# Minibinder mutations against a putative sensory transduction regulator from Paracoccus homiensis

Target sequence: MRSIVASLCLASLTAFGAAAQVPGDADVIEILMQERGFAVQRSIDQFGDPQIRSQIDGTRFSIYFYECAPGPCGSIQFVALFDGQPPPDPRRLNSWNRDFRFAKTYADRSGDVVVEMDVSLTDDGIGRNNFYDILDRWRVTLAEFRRYHNR

Starting minibinder, 92 residues: QRESRSERRKRYYREKFREFREFLRSLEESGFDEVDEEFGEEVEKSLEAIDAFEEDLDSLDEDELDYLDFENFFEKMDYNFRKFYLKYREER

Here is the predicted structure of the unmutated complex.
Amino acid sequence: MRSIVASLCLASLTAFGAAAQVPGDADVIEILMQERGFAVQRSIDQFGDPQIRSQIDGTRFSIYFYECAPGPCGSIQFVALFDGQPPPDPRRLNSWNRDFRFAKTYADRSGDVVVEMDVSLTDDGIGRNNFYDILDRWRVTLAEFRRYHNR
Amino acid sequence: QRESRSERRKRYYREKFREFREFLRSLEESGFDEVDEEFGEEVEKSLEAIDAFEEDLDSLDEDELDYLDFENFFEKMDYNFRKFYLKYREER
Repeated sequence: MRSIVASLCLASLTAFGAAAQVPGDADVIEILMQERGFAVQRSIDQFGDPQIRSQIDGTRFSIYFYECAPGPCGSIQFVALFDGQPPPDPRRLNSWNRDFRFAKTYADRSGDVVVEMDVSLTDDGIGRNNFYDILDRWRVTLAEFRRYHNR
Repeated sequence: QRESRSERRKRYYREKFREFREFLRSLEESGFDEVDEEFGEEVEKSLEAIDAFEEDLDSLDEDELDYLDFENFFEKMDYNFRKFYLKYREER
């Protein structure tokens, strides 16, 4: 009497695995970051949105999620904070923004220097290899920033 | 000499919480929240978020502060008001 429909879920899931899309979903992003060797700590921000806390090469950073209700979030933002004391010359930060791609930097009102990189992940998301490339670019960006500012 | 990075960050956070709370209260006093019920809800949520954040702030150490970007907190609040800001501009 046992109708062994045990594998119906398997059949539906295996049909289209050629190119995985990465949506603005913290569960998916956590897994992909862990696959790339990032330690991931999940959190919820003060607005109830997902947050990922991580670090790379001794630099702490966060991923903030935007446009999250309901369904996948529309974008994410990588953010790292550096001590900005003594205060940086604003012209040097402007030169960074001119001379380096992908991320922006600025001094915040607490006197920290911020490096951020935004990624759009609308309904379509991005390819898995694109996301891995984004992680690599973030790592390089932080290394370049530290070298550029002698931090 | 004297004020640590942690102390600077927490002092600035509290300074901005006060400024932002005053801004949100002024929106309530102007009556904007009565014109648009959804706007009023967003003001209340924002005040609650400030209160929750401020409640935790003194217990945060330097490592935890590295994950709590002040500009992100402010940016999210501003972003949450974006649709109302556009509506308000059009109605002027």

The site was mostly β-strand, with aromatic and aliphatic target residues (Y64, Y66, V79, L81) among charged ones (D45, D49, R53, R60, E116). Binder helix 3 lay along these strands, helix 1 reached the target loops around D83 and R109, and helix 2 touched target Q46. Every structure and effect reported here was computed, not measured.

## 1. E71→H + N72→H

Predicted binding after E71→H + N72→H was better than that of the starting design. On helix 3, E71 had sat near the like-charged target D108, whereas H71 rested against target V114. H72 kept the asparagine's contact with target Y64, lay against Y66 and moved its hydrogen bond from Y66 to D45. Less repulsion and a ring able to hydrogen-bond may both have helped, though the pose also shifted. This became the working design.

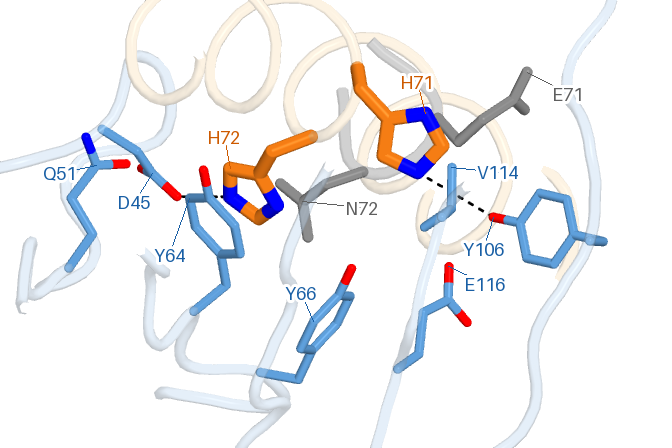
E71→H + N72→H, with old side chains in gray, new ones in orange and target residues, including D45, Y64, Y66 and V114, in blue. Only one of the repeated predictions is pictured each time, with dashes for its possible hydrogen bonds; the discussion ignores those that don't recur across predictions.

## 2. E64→D + D66→F

E64→D + D66→F diminished predicted affinity versus the working design. Early in helix 3, D64 swapped a glancing contact with target L81 for a salt bridge to R53. F66 gave up the aspartate's bridge to that same arginine and only grazed target L81 and D112, so its ring probably found too little surface to bury. Neither mutation was kept.

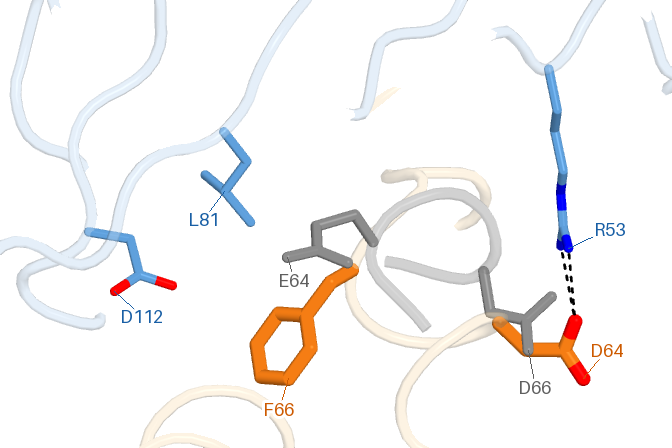
E64→D + D66→F near target R53, L81 and D112, with the old binder laid onto the new pose.

## 3. F53→S + D66→E

The computed outcome of F53→S + D66→E was a loss of binding. On helix 2, the small serine hardly reached target Q46, which the phenylalanine had covered. E66 lay against target R60 instead of pairing with R53, and binder E15 lost its salt bridge to target R109. Either mutation could have been responsible, and both were dropped.

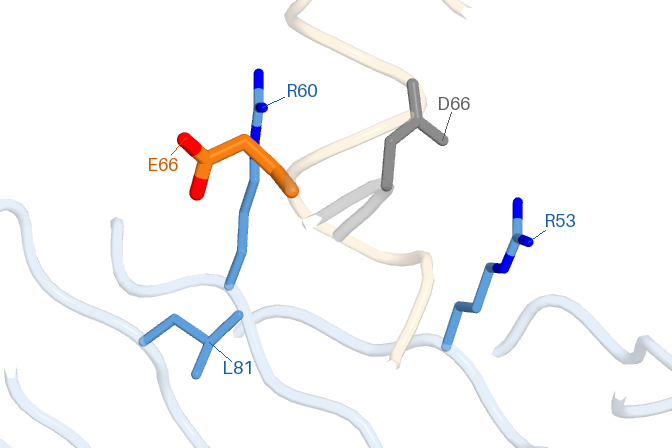
D66→E with target R53, R60 and L81.

## 4. F73→R + Y79→F

Modelled binding after F73→R + Y79→F was worse than that of the working design. On helix 3, R73 hydrogen-bonded to target Q46 but abandoned the aromatic contact with F47. Binder Y79 had lain against target Y66 and E67, hydrogen-bonding to the latter; without the hydroxyl, F79 made no lasting contact. Both losses plausibly mattered, and the pair was discarded.

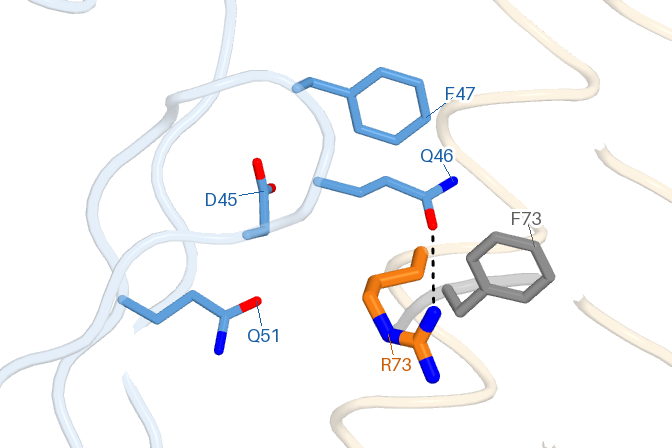
F73→R beside target Q46 and F47.

## 5. R5→Q

With R5→Q, predicted affinity improved over the working design. On helix 1, the arginine had touched target D83 and formed a salt bridge with D112. Glutamine hydrogen-bonded to target D112 and the S110 backbone, while binder R9 picked up a salt bridge to D83 and binder R8 lost one. A shorter, neutral side chain may have fitted these loops better in an already arginine-rich stretch of helix. Q5 joined the working design.

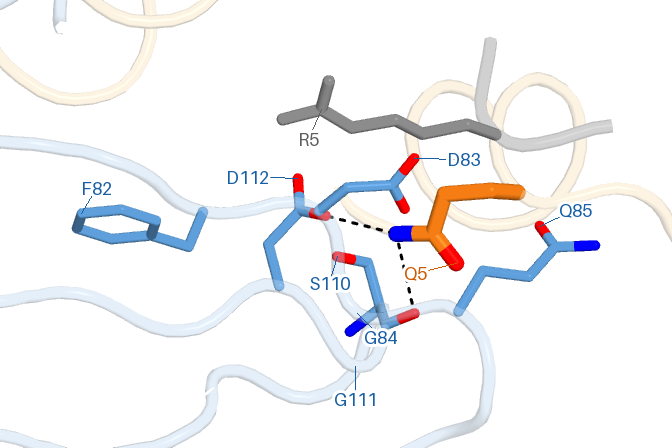
R5→Q among target D83, S110 and D112.

## 6. H71→M + E75→N

The outcome of H71→M + E75→N was no real change in predicted binding. In mid-helix 3, M71 exchanged hydrogen bonds to target Y64 and Y106 for nonpolar contact with V79, while staying on V114. N75 removed a negative charge near target E116 but lost contact with Y64. Gains and losses may have cancelled, and the working design stood.

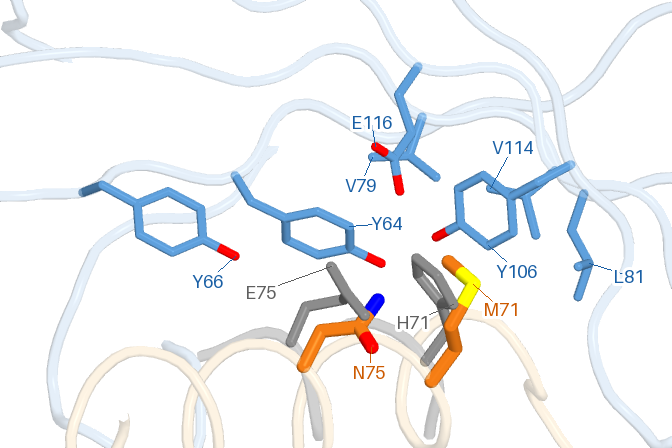
H71→M + E75→N with target Y64, V79, Y106, V114 and E116.

## 7. E64→L + L65→D

Binding after E64→L + L65→D was predicted to be better than that of the working design. Neither old residue had held a consistent contact. Now L64 nestled against target L81, F82 and D83, and D65 formed a salt bridge with target R60. Reversing the order of acid and leucine apparently gave each a suitable partner, though their separate shares were unknown. Both were carried forward.

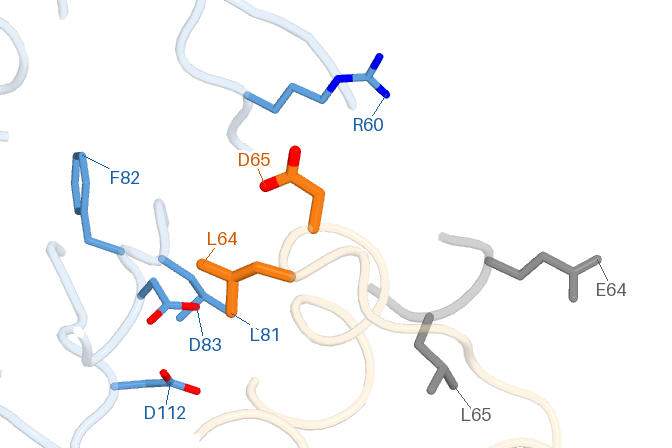
E64→L + L65→D with target R60, L81, F82 and D83, the old binder laid onto the new pose.

## 8. F73→I + Y79→L

F73→I + Y79→L sharply diminished computed affinity versus the working design. I73 still touched target Q46 and F47. L79 stayed on target Y66 but lost the tyrosine's contact and hydrogen bond with E67, and binder E75 lost its hydrogen bond to target Q77. As in design 4, losing the E67 bond was a suspect, but position 73 had changed too. The pair was rejected.

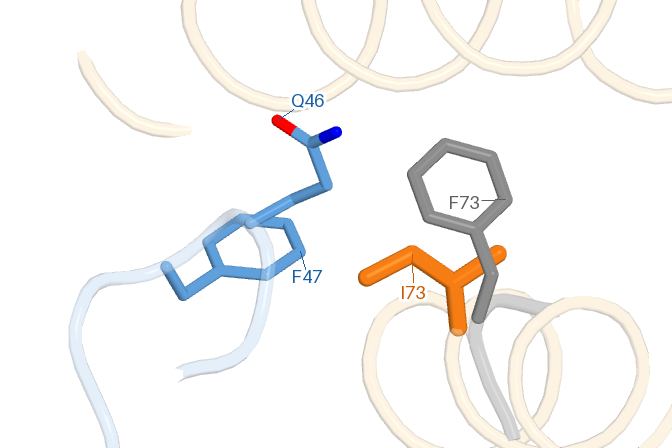
F73→I against target Q46 and F47.

## 9. H72→M

The predicted outcome of H72→M was a loss of binding. Histidine had hydrogen-bonded to target D45 while lying against Y64 and Y66; methionine retained only Y64. Binder D69 and E75 also lost hydrogen bonds to the target. This lone mutation suggested that a polar ring suited the spot between an acid and the tyrosines better than a flexible nonpolar chain. H72 stayed.

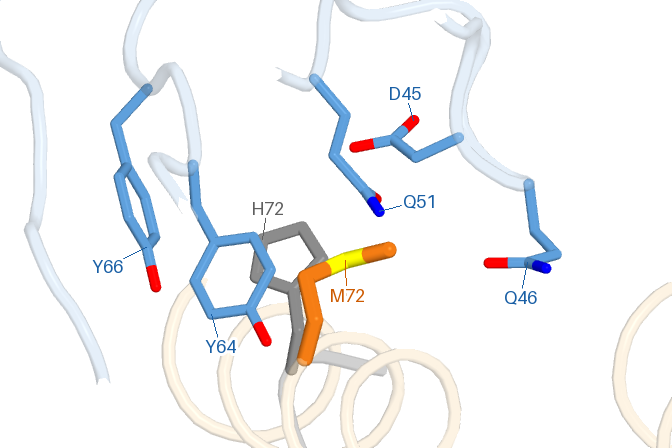
H72→M with target D45, Y64 and Y66.

## 10. Y13→F + E75→I

Modelled binding after Y13→F + E75→I was weaker than that of the working design. On helix 1, Y13 had only brushed target D108, and F13 had no persistent contact. I75 removed the like charge near target E116, but could not replace the glutamate's hydrogen bonds to Q77 and Y106. A branched nonpolar side chain may have suited this polar patch poorly, although its effect was not isolated. Neither mutation was kept.

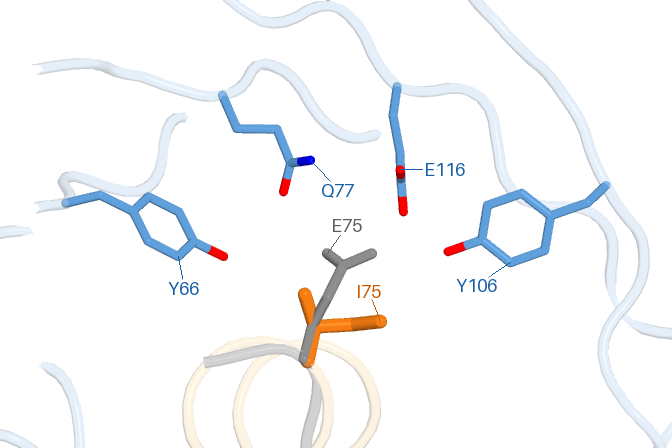
E75→I near target Q77, Y106 and E116.

## 11. Q5→L + K76→W

With Q5→L + K76→W, predicted affinity fell far below that of the working design. L5 touched target D83 and Q85 but lost the hydrogen bonds to S110 and D112. On helix 3, W76 preserved contact with target F47 and Y66, yet gave up the lysine's salt bridges to D45 and D49 and its hydrogen bond to the F65 backbone. Nonpolar contact seemingly could not replace these polar links, and both mutations were discarded.

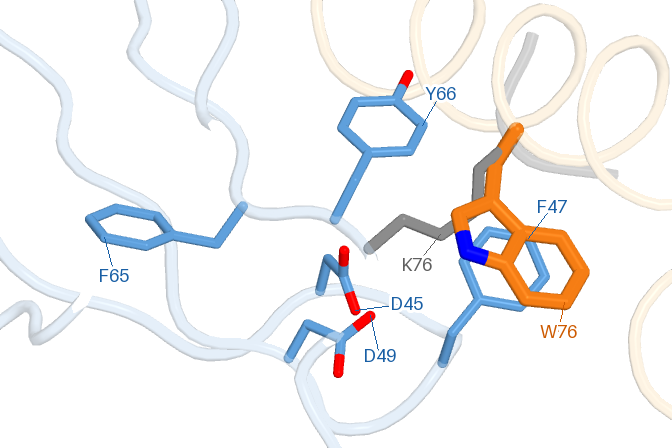
K76→W with target D45, F47, D49, F65 and Y66.

## 12. R9→Y + L64→V

The computed outcome of R9→Y + L64→V was weaker binding. On helix 1, Y9 replaced salt bridges to target D83 and D112 with a hydrogen bond to D112 and contact with S110, while binder Q5 lost its hold on the S110 backbone. The shorter V64 left target L81, F82 and D83 and touched R60 instead. Either change could explain the loss, and the working design was unchanged.

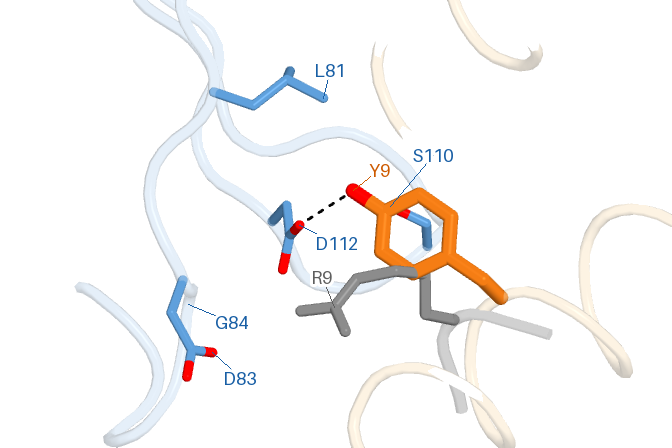
R9→Y near target D83, S110 and D112.

## 13. R8→I + E75→R

Predicted binding after R8→I + E75→R was on par with that of the working design. On helix 1, I8 settled against target S110, which the arginine had only skimmed. R75 formed a salt bridge with target E116 and kept the Y106 hydrogen bond, but lost the one to Q77 and approached K104. Reversing the charge may simply have traded one repulsion for another. The pair was not adopted.

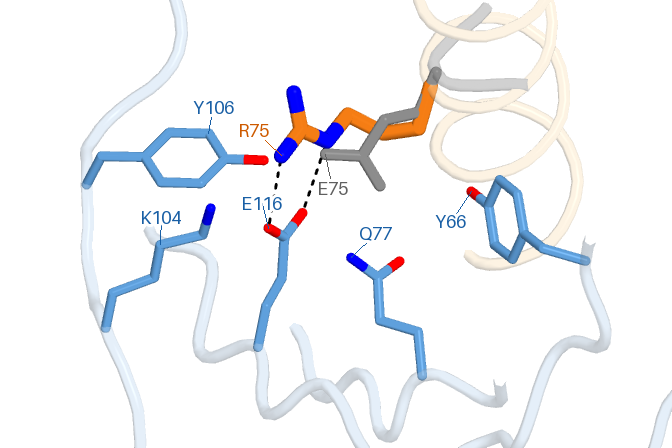
E75→R with target Q77, K104, Y106 and E116.

## 14. F73→L + E75→K

With F73→L + E75→K, the working design's modelled affinity was retained. L73 held target F47 but let go of Q46. K75 lost the hydrogen bonds to target Q77 and Y106 and, like arginine, paired with E116 while nearing K104. Position 73 thus appeared not to need a ring, which pointed toward Y79 as the costlier loss in designs 4 and 8 without proving it. Neither mutation was carried forward.

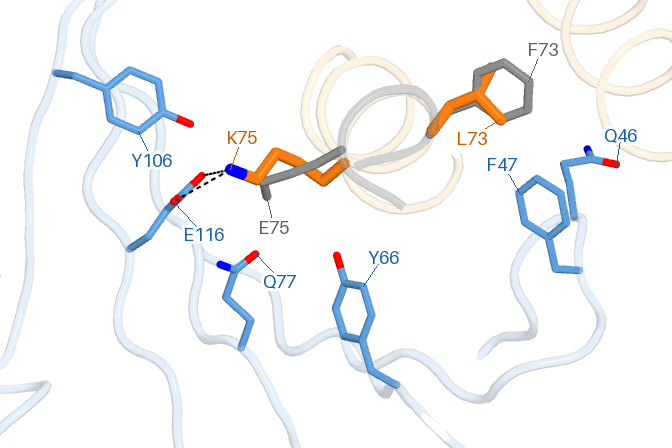
F73→L + E75→K with target Q46, F47, Q77, Y106 and E116.

## 15. K76→L

The outcome of K76→L was a large loss of predicted binding. Leucine still lay against target F47 and Y66, but the salt bridges to D45 and D49 and the hydrogen bond to the F65 backbone disappeared. With no other mutation present, this implicated the lysine's charged tip, which tryptophan had also lacked in design 11. K76 stayed.

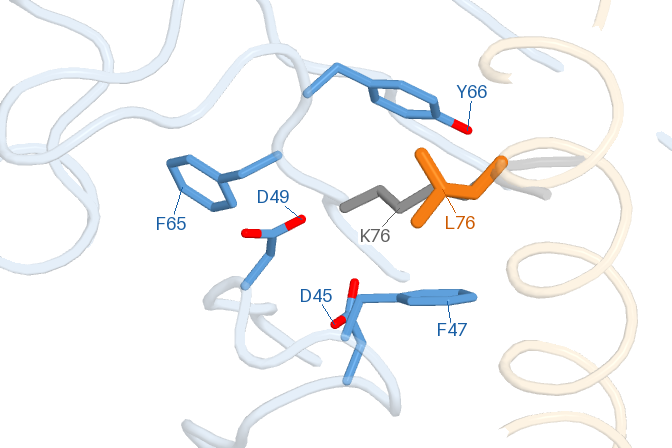
K76→L with target D45, F47, D49, F65 and Y66.

## 16. R8→V

Computed binding after R8→V matched that of the working design. Valine rested on target S110, where arginine had made only light contact with Q85 and S110. As with isoleucine in design 13, the new contact brought no evident benefit, suggesting a peripheral, tolerant position. R8 was retained.

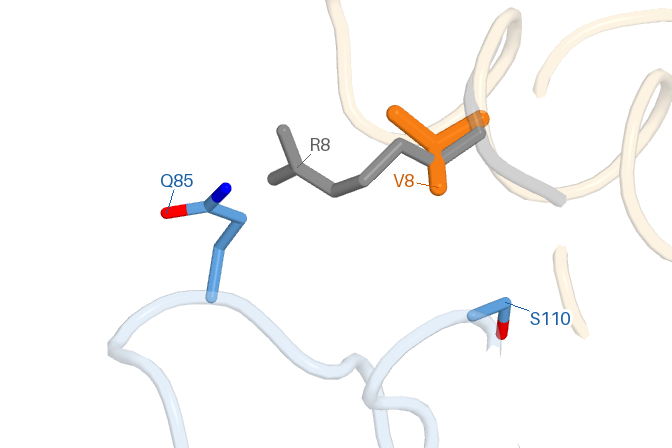
R8→V beside target Q85 and S110.

## 17. E42→D

E42→D lowered predicted affinity relative to the working design. Neither acid at this helix 2 position made a stable contact with the target, so direct contacts did not explain the result. Helix 3 contacts did rearrange, with binder D69 losing its hydrogen bond to target Y64, which left an indirect effect possible. The mutation was dropped.

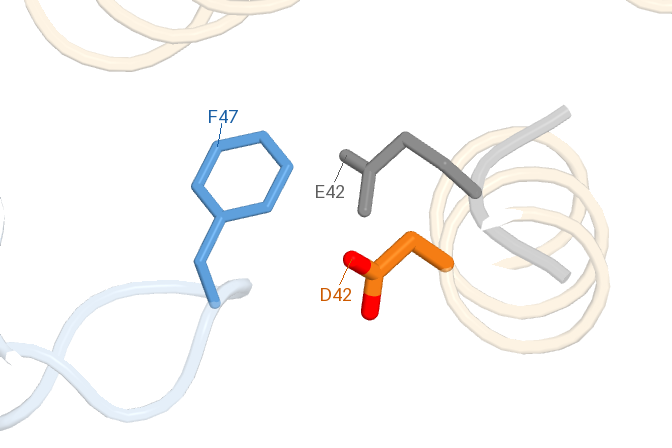
E42→D with target F47.

## 18. R9→Y + L68→F

The modelled outcome of R9→Y + L68→F was a large loss of binding. Y9 again gave up the salt bridges to target D83 and D112. On helix 3, L68 had sat among target R53, F61, V79, A80 and L81, with a backbone hydrogen bond to Y64. F68 moved toward target R60 and S62, losing R53, V79 and that bond. The ring may have been too bulky for the leucine's seat, though its effect could not be separated from that of Y9. Both were rejected.

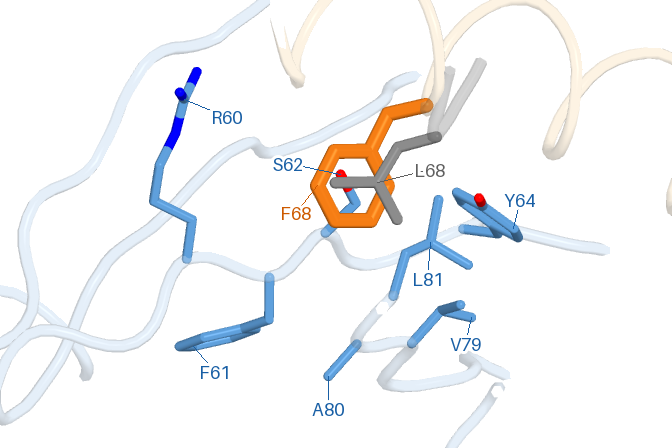
L68→F with target R60, F61, S62, Y64, V79 and L81.

## The final design

The best overall was design 7, carrying R5→Q + E64→L + L65→D + E71→H + N72→H. It was predicted to bind far better than the starting design, and its modelled interface was confident.

Final sequence: QRESQSERRKRYYREKFREFREFLRSLEESGFDEVDEEFGEEVEKSLEAIDAFEEDLDSLDEDLDDYLDFHHFFEKMDYNFRKFYLKYREER

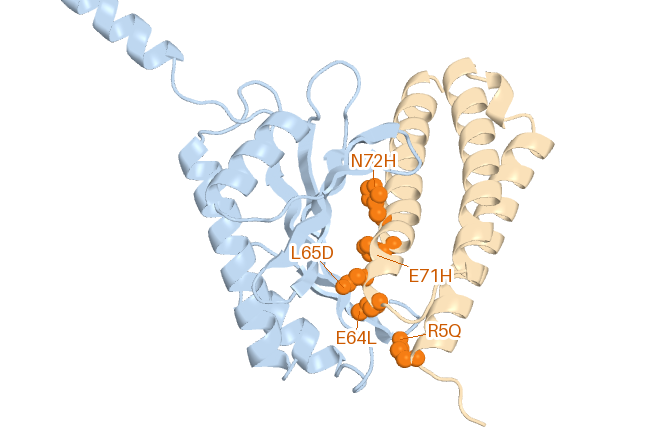
The whole final complex, with the target in pale blue, the binder in pale orange and side chains that differ from the start as orange spheres.

## What the predictions favored

Helix 3 carried most of the interface. The clearest preferences came from single mutations: lysine at binder position 76, facing target D45 and D49; histidine at 72, between target D45, Y64 and Y66; and, on helix 1, glutamine at 5, hydrogen-bonding to target S110 and D112.

Paired mutations gave less certain support for leucines at binder 64 and 68 on the patch around target L81, aspartate at 65 opposite target R60, tyrosine at 79 reaching target E67, and arginine at 9 between target D83 and D112.

Other binder positions looked more flexible. Position 8 accepted arginine, valine or isoleucine. In paired designs, 71 accepted histidine or methionine, 73 phenylalanine or leucine against target F47, and 75 polar side chains of either charge or none.

The predictions argued most strongly against a nonpolar replacement for binder K76. They also disfavored methionine at 72, aspartate at 42 and, more tentatively, isoleucine at 75, a ring at 68 or the loss of Y79's hydroxyl. Overall, they favored aliphatic side chains on the target's hydrophobic patch and matched charges or hydrogen-bonding groups around it.